# Antibody Fv designs against a DUF2508 family protein

Target, a DUF2508 family protein: MKELKETIADMTSTDYRRRMAAEYNQLKIRVEKLENMLDDLDAGTLPFTPRCPRSLLYCQYRAMLKYLNALELRAAVEGIML

Starting Fv, numbered sequentially along each chain: VH: EVQLQESGTELVKPGASVKISCKASGYNFTFYFNHWVKQRPEQGLEWIGYIATEIDIIKYNEKFKVKATLTADQSSSTAYMQLNSLTSEDSAVYFCKRSRSPFSPIQYWGQGTTLTVSS VL: DIELTQSPSSLSASLGGKVTITCKASQDISDYLGWYQHKPGKGPRLLIHYADKLVPGIPSRFRGSGSGRDYSFSISNLEGGDIATYYCLQFYKGFTFGGGTKLEIK

The predicted pose of the binder on its target:
Amino acid sequence: MKELKETIADMTSTDYRRRMAAEYNQLKIRVEKLENMLDDLDAGTLPFTPRCPRSLLYCQYRAMLKYLNALELRAAVEGIML
Amino acid sequence: EVQLQESGTELVKPGASVKISCKASGYNFTFYFNHWVKQRPEQGLEWIGYIATEIDIIKYNEKFKVKATLTADQSSSTAYMQLNSLTSEDSAVYFCKRSRSPFSPIQYWGQGTTLTVSS
Amino acid sequence: DIELTQSPSSLSASLGGKVTITCKASQDISDYLGWYQHKPGKGPRLLIHYADKLVPGIPSRFRGSGSGRDYSFSISNLEGGDIATYYCLQFYKGFTFGGGTKLEIK
């Protein structure tokens, strides 16, 4: 699995295709981390109690999924490999 | 405790359409991606697409974009797949299944619906 | 689209033996690969997720490994109940199954 630090170099590339791919990969990693946290919360295995309500965290998760899908659609239209 | 119940086996004529249903119980349908998979003995498994109605996402395998139409009814926790212009190549077992996200491995499966297209 | 090349297409092995199945992706899929067991009359069962993570309840004689484009799956101490077709699945971008490997035990 990719780590957030691996996306840093391309985030500041002069090539916008690299920047979009970096944006996509960063978002994907963040979605997966939030998903894992929500799964642990639901299973009762999370080692801490979030201060945000579950409903708010899930709202963020759904928004991030929609954003990720939009990046995939844009990449397909522009011929960018993600 | 999670269960996916598909509609029964279908025998149909070439050129017709069929709508296969998949009812979920034991979880909130709107929180999951509902997938469809085609199985033929010599061709193995093929992913058709998924629908996630809560976030207005439908995604198709390009091979099935014209053949299949995915819909869902949140009130009944039921996902549907319509297959159009049926030919013998559409004869297969069709599985519905769910995943937590587009990145999760697919874990829960329905029993499968056998579709036979013949005159 | 991401292609998966699964090898071999069939295997024959003895009880108590070990088999290895490989899956090669057309691009780096960053461990977004699962391994499924499929028996006739049943839906596929997930054995391994994220390349090497054993699903709870699955015996440890099932193992996955690999990274990047190259992945392997093995079954040790083969039992009669392991007769099935095995598939890799990539879920990095869309979903693609490998061609499958039929396992027979003699």

All structures and outcomes here are computed predictions, judged at the binding interface, and none has been measured.

## 1. Heavy F31L, I55T and F103W

Heavy Phe31 in CDR-H1 rests on target Tyr58, and heavy Ile55 in CDR-H2 lies against target Arg62, Leu65 and Lys66. Heavy Phe103 in CDR-H3 covers target Lys28, Val31, Glu32 and Leu68. Replacing all three brings a large predicted loss, and the starting design remains the current lead. No reliable pose emerges, and the effects of the three replacements cannot be separated.

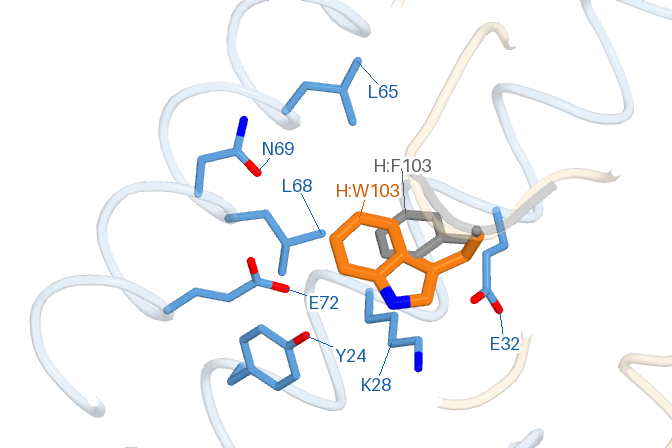
Heavy F103W near target Lys28, Glu32 and Leu68, with the old side chain gray, the new one orange and target residues blue. These views use one predicted model apiece and draw its polar contacts as dashes; the text goes by what most predictions agree on, which may be fewer bonds.

## 2. Heavy S101T

Heavy Ser101 in CDR-H3 hydrogen-bonds to target Glu35. With threonine, the design is expected to be a weaker binder and is set aside. Threonine keeps the hydroxyl and adds only a methyl group, and the uncertain pose leaves the loss unexplained.

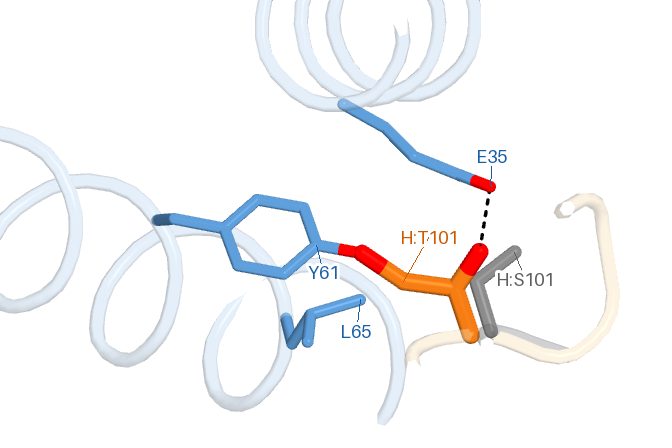
Heavy S101T beside target Glu35, Tyr61 and Leu65.

## 3. Heavy E54R

Heavy Glu54 in CDR-H2 lies against target Arg62 and forms a salt bridge with it. Reversing the charge gives a large predicted loss. The complex cannot be modelled with confidence, but the likely cause is that an attractive pair becomes two repelling arginines.

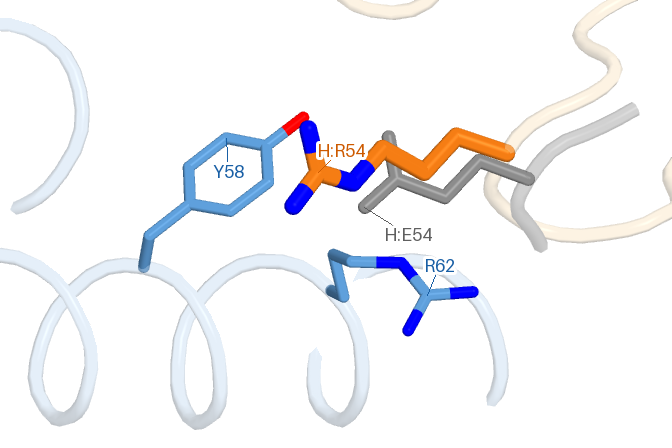
Heavy E54R with target Tyr58 and Arg62.

## 4. Heavy I55Q and F103N, light K93W

Heavy Ile55 and Phe103 supply nonpolar contact around target Leu65 and Leu68, respectively. Light Lys93 in CDR-L3 touches target Leu82 and hydrogen-bonds to its backbone. This design is expected to be a much weaker binder. Its placement is uncertain, and although making two hydrophobic contacts polar could be costly, the tryptophan may also contribute.

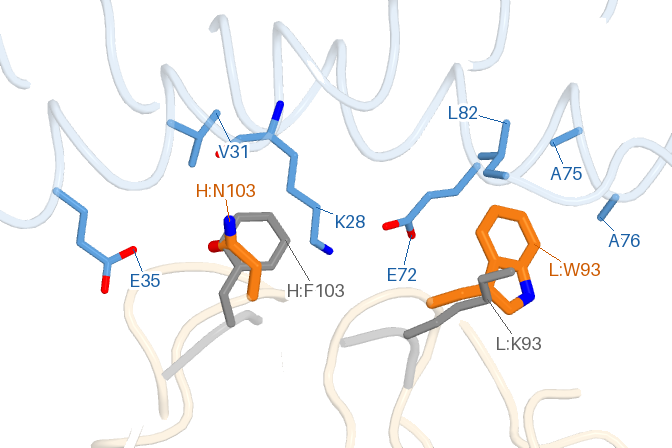
Heavy F103N and light K93W near target Lys28, Val31, Glu72 and Leu82.

## 5. Light Y50R

Light Tyr50 in CDR-L2 leans on target Met1. Arginine leaves predicted binding about the same, so the current lead stands. A salt bridge to target Glu32 takes the place of the methionine contact, and the two may be of similar worth.

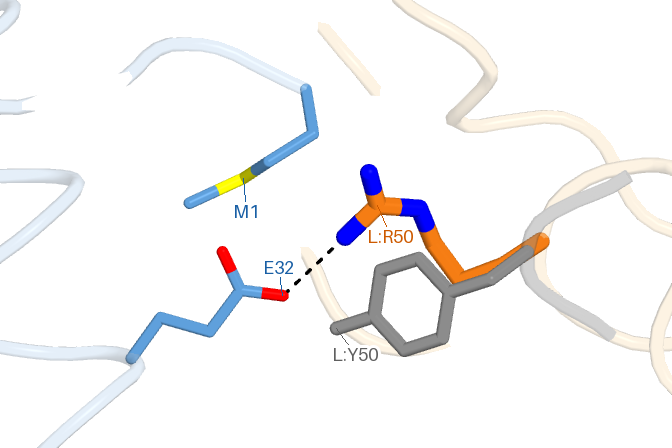
Light Y50R with target Met1 and Glu32.

## 6. Light Y92R

Light Tyr92 in CDR-L3 hydrogen-bonds through its backbone to target Lys28. The replacement makes little predicted difference and is not kept. The arginine sits near the like charge of Lys28, while heavy Phe31 and Arg100 gain contact with target Arg62 and Tyr61, respectively. These effects may offset each other.

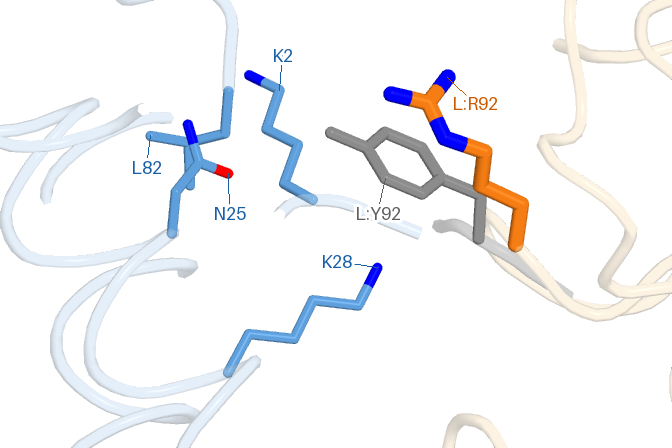
Light Y92R near target Asn25, Lys28 and Leu82.

## 7. Heavy I57F and R100K, light S30L

Heavy Ile57 in CDR-H2 sits against target Asn69, and light Ser30 in CDR-L1 grazes target Met1 and Lys2. Heavy Arg100 in CDR-H3 contacts target Glu35, pairs with Asp39 and hydrogen-bonds to Tyr58, close to the like charge of Arg54. The combination is a predicted loss. Lysine keeps the charge with fewer hydrogen-bond donors, but without a dependable pose or a separate test it cannot take the blame.

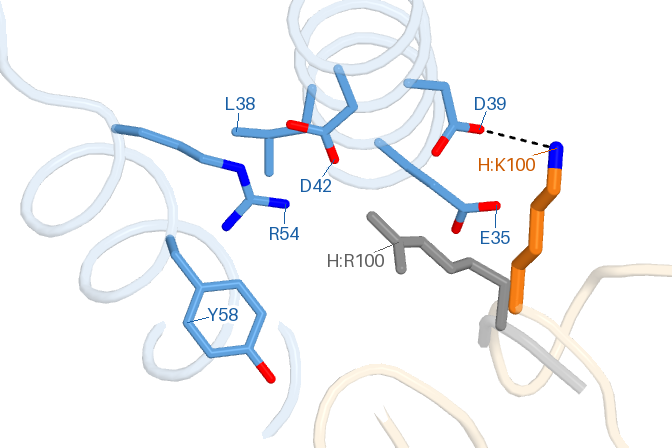
Heavy R100K among target Glu35, Asp39, Arg54 and Tyr58.

## 8. Heavy F103Y, light Y92F and K93G

Heavy Phe103 spans target Lys28, Val31, Glu32 and Leu68, while light Tyr92 and Lys93 bond to target Lys28 and Leu82, respectively. Predicted binding is essentially unchanged, and the current lead stays.

Heavy Tyr103 keeps Lys28 and Leu68 and adds a hydrogen bond to target Glu72. Light Phe92 takes over the Leu82 contact, light Gly93 holds nothing steadily, and light Tyr32 lets go of target Glu32. With some added heavy-chain packing, the exchanges appear to cancel.

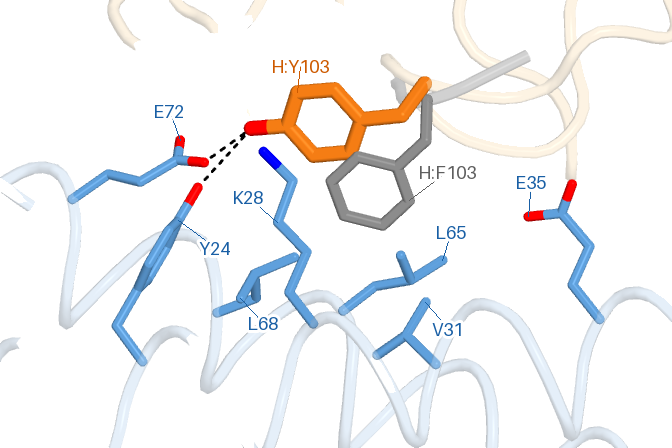
Heavy F103Y with target Lys28, Leu68 and Glu72.

## 9. Heavy I55D

Heavy Ile55 lies across target Arg62, Leu65 and Lys66. The aspartate design is expected to be a weaker binder. Its pose is unresolved, but the result suggests that covering the leucine and the hydrocarbon stems of the basic residues matters more than matching their charge.

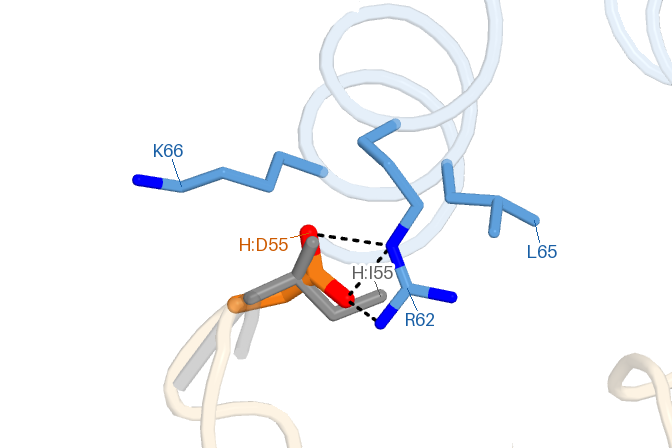
Heavy I55D facing target Arg62, Leu65 and Lys66.

## 10. Heavy F31W and S101R, light S30I

Heavy Phe31 touches target Tyr58, heavy Ser101 bonds to target Glu35, and light Ser30 only brushes the target's N-terminus. A predicted loss follows, and none of the replacements is kept. All three add bulk, so crowding is possible, though no trustworthy pose shows where.

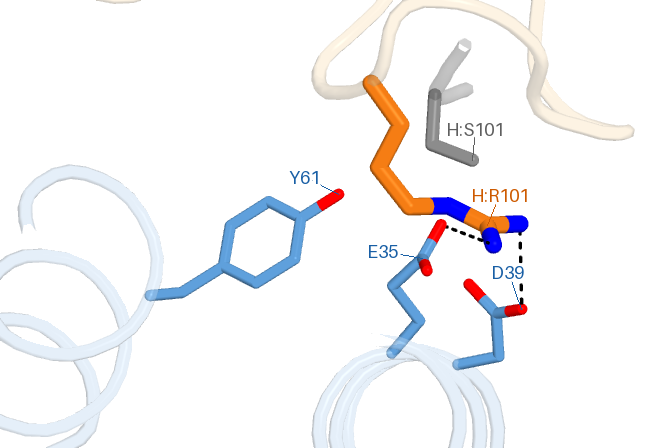
Heavy S101R near target Glu35, Asp39 and Tyr61.

## 11. Light K93I

Light Lys93 meets target Leu82 through packing and a hydrogen bond to its backbone. Isoleucine yields a large predicted gain, and this design becomes the current lead.

Light Ile93 nestles against target Tyr24, Glu72 and Leu82. New hydrogen bonds join light Gln27 to the Leu82 backbone, light Tyr50 to target Glu32, and the light Tyr92 backbone to Tyr24. A compact nonpolar side chain probably suits the tyrosine and leucine better than a flexible charged one, and may help its neighbours settle.

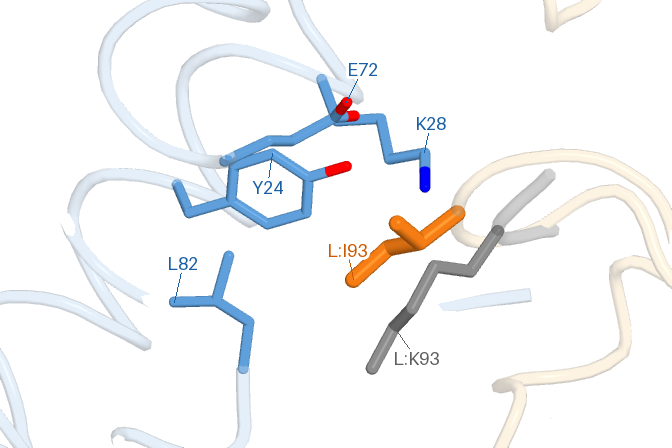
Light K93I among target Tyr24, Glu72 and Leu82.

## 12. Light Y32G

In the current lead, light Tyr32 in CDR-L1 rests on target Lys28. Removing its side chain produces a predicted loss. Glycine makes no lasting contact, and light Tyr92 loses both its packing and its hydrogen bond with target Tyr24. The ring seems to support the neighbouring loop as well as cover the lysine.

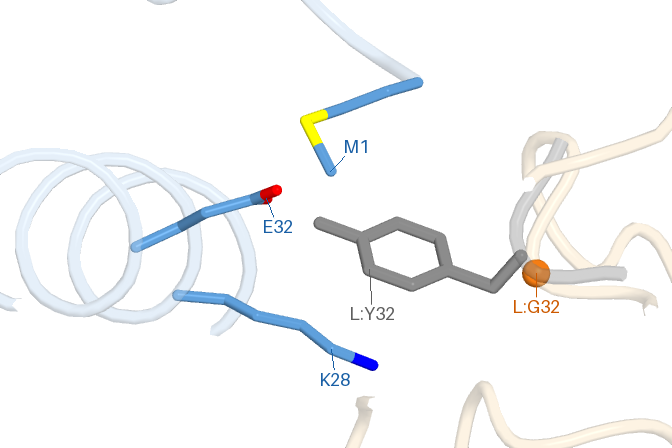
Light Y32G with target Met1, Lys28 and Glu32.

## 13. Heavy E54D

Heavy Glu54 both touches and pairs with target Arg62. Shortening it is predicted to be neutral, so glutamate stays. Aspartate preserves the salt bridge, and heavy Asp56 gains another with target Lys66, while hydrogen bonds to target Tyr58 and Tyr24 disappear. Taken with design 3, this suggests that charge matters more than length here.

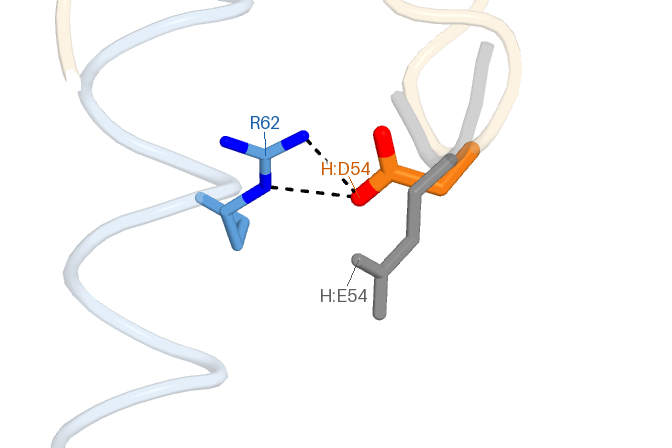
Heavy E54D beside target Arg62.

## 14. Heavy P102L, F103Y and I106N

In CDR-H3, heavy Pro102 touches target Leu65, Phe103 covers target Lys28, Val31, Glu32 and Leu68, and Ile106 has no consistent contact. The design is expected to be a stronger binder and becomes the current lead, carrying all three replacements along with light K93I.

Heavy Leu102 keeps Leu65 and hydrogen-bonds through its backbone to target Glu35 and Tyr61. Heavy Tyr103 bonds to Lys28, lies against Val31, Glu32 and Glu35, and adds its own backbone bond to Glu35. Heavy Asn106 just reaches target Asp39. Elsewhere, heavy Arg100 gains a salt bridge to target Asp42 and heavy Lys59 bonds to target Asn69, though other hydrogen bonds go, including heavy Ser101's to Glu35.

Replacing proline frees a backbone NH and may let the loop fit the target's helices better, but no single replacement can be credited.

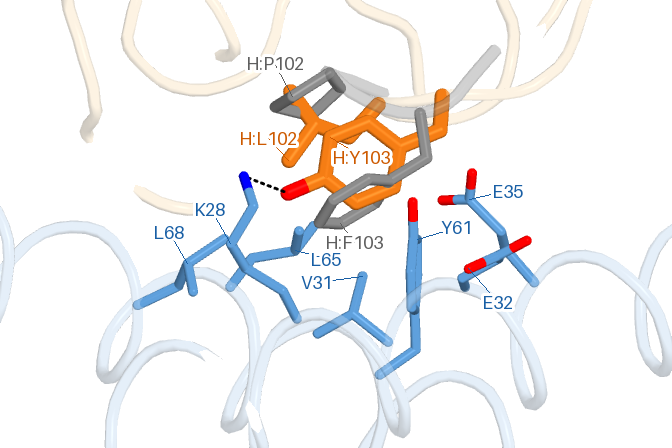
Heavy F103Y and P102L with target Lys28, Glu35, Tyr61 and Leu65.

## 15. Heavy Y103R

Heavy Tyr103 hydrogen-bonds to target Lys28 and sits over Val31, Glu32 and Glu35. With arginine, the design is expected to be a much weaker binder and is dropped. Salt bridges form to both glutamates, but the Val31 contact is gone and a positive charge now lies near Lys28. Exposed ion pairs apparently cannot make up for an aromatic ring on this mixed surface.

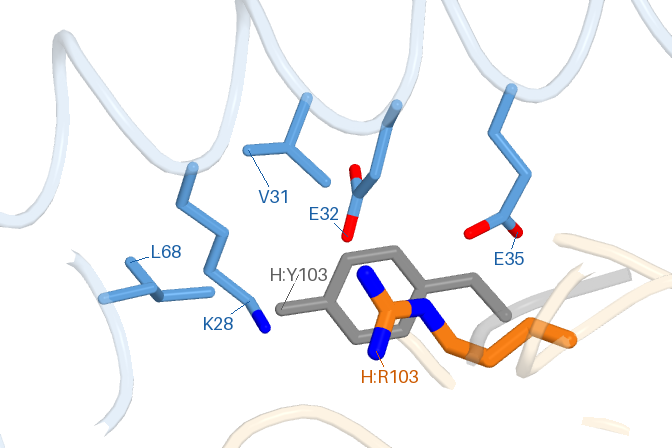
Heavy Y103R among target Lys28, Val31, Glu32 and Glu35.

## 16. Heavy S101I

Heavy Ser101 now touches target Glu35 without a hydrogen bond. Isoleucine gives a predicted gain and is carried into the current lead.

It keeps Glu35 and extends to target Leu38, Tyr58 and Tyr61, probably filling a hydrophobic patch that serine cannot reach. Heavy Arg100 gains packing on Tyr58 and heavy Asn106 bonds to target Asp39, although heavy Leu102 releases target Glu35 and Leu65. Threonine in design 2 is smaller and more polar, and was tried in the original loop, so the benefit may depend on the surrounding replacements.

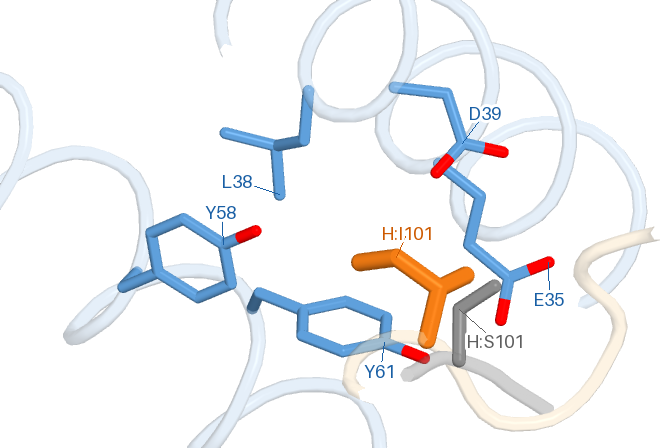
Heavy S101I with target Glu35, Leu38, Tyr58 and Tyr61.

## 17. Light I93L

In the current lead, light Ile93 contacts target Leu82. Leucine brings no clear predicted change, so isoleucine stays. The contact shifts to target Glu72, suggesting that the site accepts either shape of medium-sized aliphatic side chain.

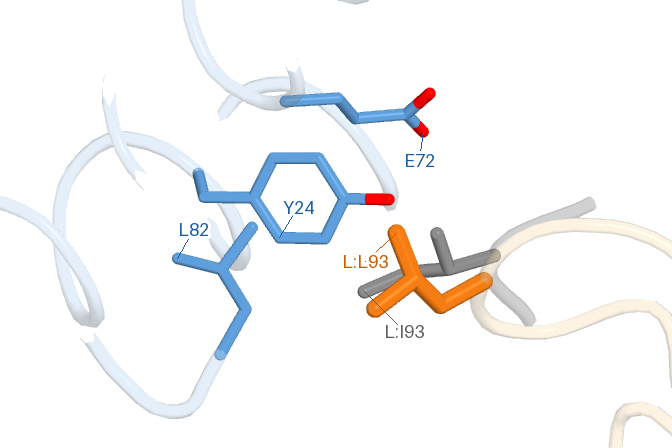
Light I93L near target Tyr24, Glu72 and Leu82.

## 18. Heavy I57V

Heavy Ile57 lies against target Asn69. Trimming it to valine causes a large predicted loss, and the current lead holds.

Valine still touches Asn69, but heavy Phe31, Arg100 and Ile101 lose packing on target Tyr61, Tyr58 and Leu38, respectively. A salt bridge to target Asp39 and a hydrogen bond to target Glu32 appear. The heavy chain may shift slightly, though the local contacts do not explain so large an effect.

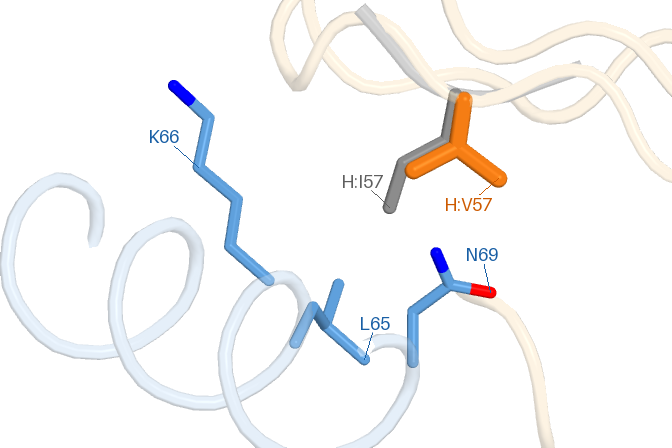
Heavy I57V with target Leu65, Lys66 and Asn69.

## The best design

Design 16 is the best overall, combining light K93I with heavy S101I, P102L, F103Y and I106N. Its interface is modelled with confidence, and it shows a large predicted gain over the start.

Final sequence: VH: EVQLQESGTELVKPGASVKISCKASGYNFTFYFNHWVKQRPEQGLEWIGYIATEIDIIKYNEKFKVKATLTADQSSSTAYMQLNSLTSEDSAVYFCKRSRILYSPNQYWGQGTTLTVSS VL: DIELTQSPSSLSASLGGKVTITCKASQDISDYLGWYQHKPGKGPRLLIHYADKLVPGIPSRFRGSGSGRDYSFSISNLEGGDIATYYCLQFYIGFTFGGGTKLEIK

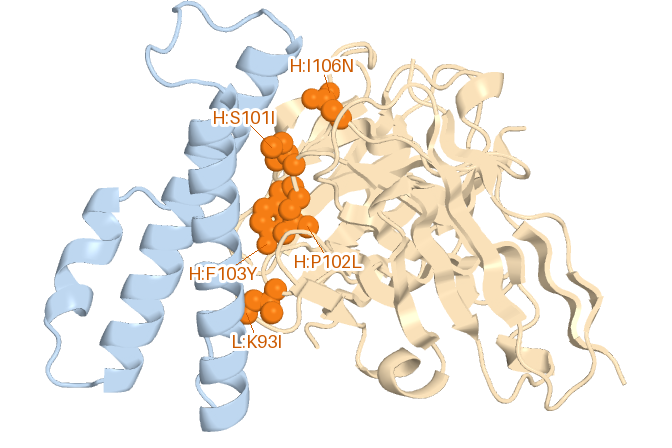
The final complex, with the target pale blue, the binder pale orange and the side chains that differ from the start as orange spheres.

## What this target wants from a binder

The predictions favor nonpolar side chains at two sites: isoleucine or leucine at light 93, near target Tyr24 and Leu82, and isoleucine at heavy 101, against target Leu38, Tyr58 and Tyr61. They support heavy Ile101 in a loop that also has Leu102, Tyr103 and Asn106, which were adopted as a set.

Around target Lys28, they favor aromatic rings at heavy 103 and light 32. Along the helix from target Arg62 to Asn69, they favor an acid at heavy 54 and isoleucines at heavy 55 and 57. Heavy Arg100 and Lys59 pair with target Asp42 and Glu72 in the final model, though neither is tested alone.

The predictions argue against arginine at heavy 54 or 103, aspartate at heavy 55, valine at heavy 57, glycine at light 32 and, in the original loop, threonine at heavy 101. Trading packing for a new salt bridge brings no predicted gain at either light 50 or heavy 103.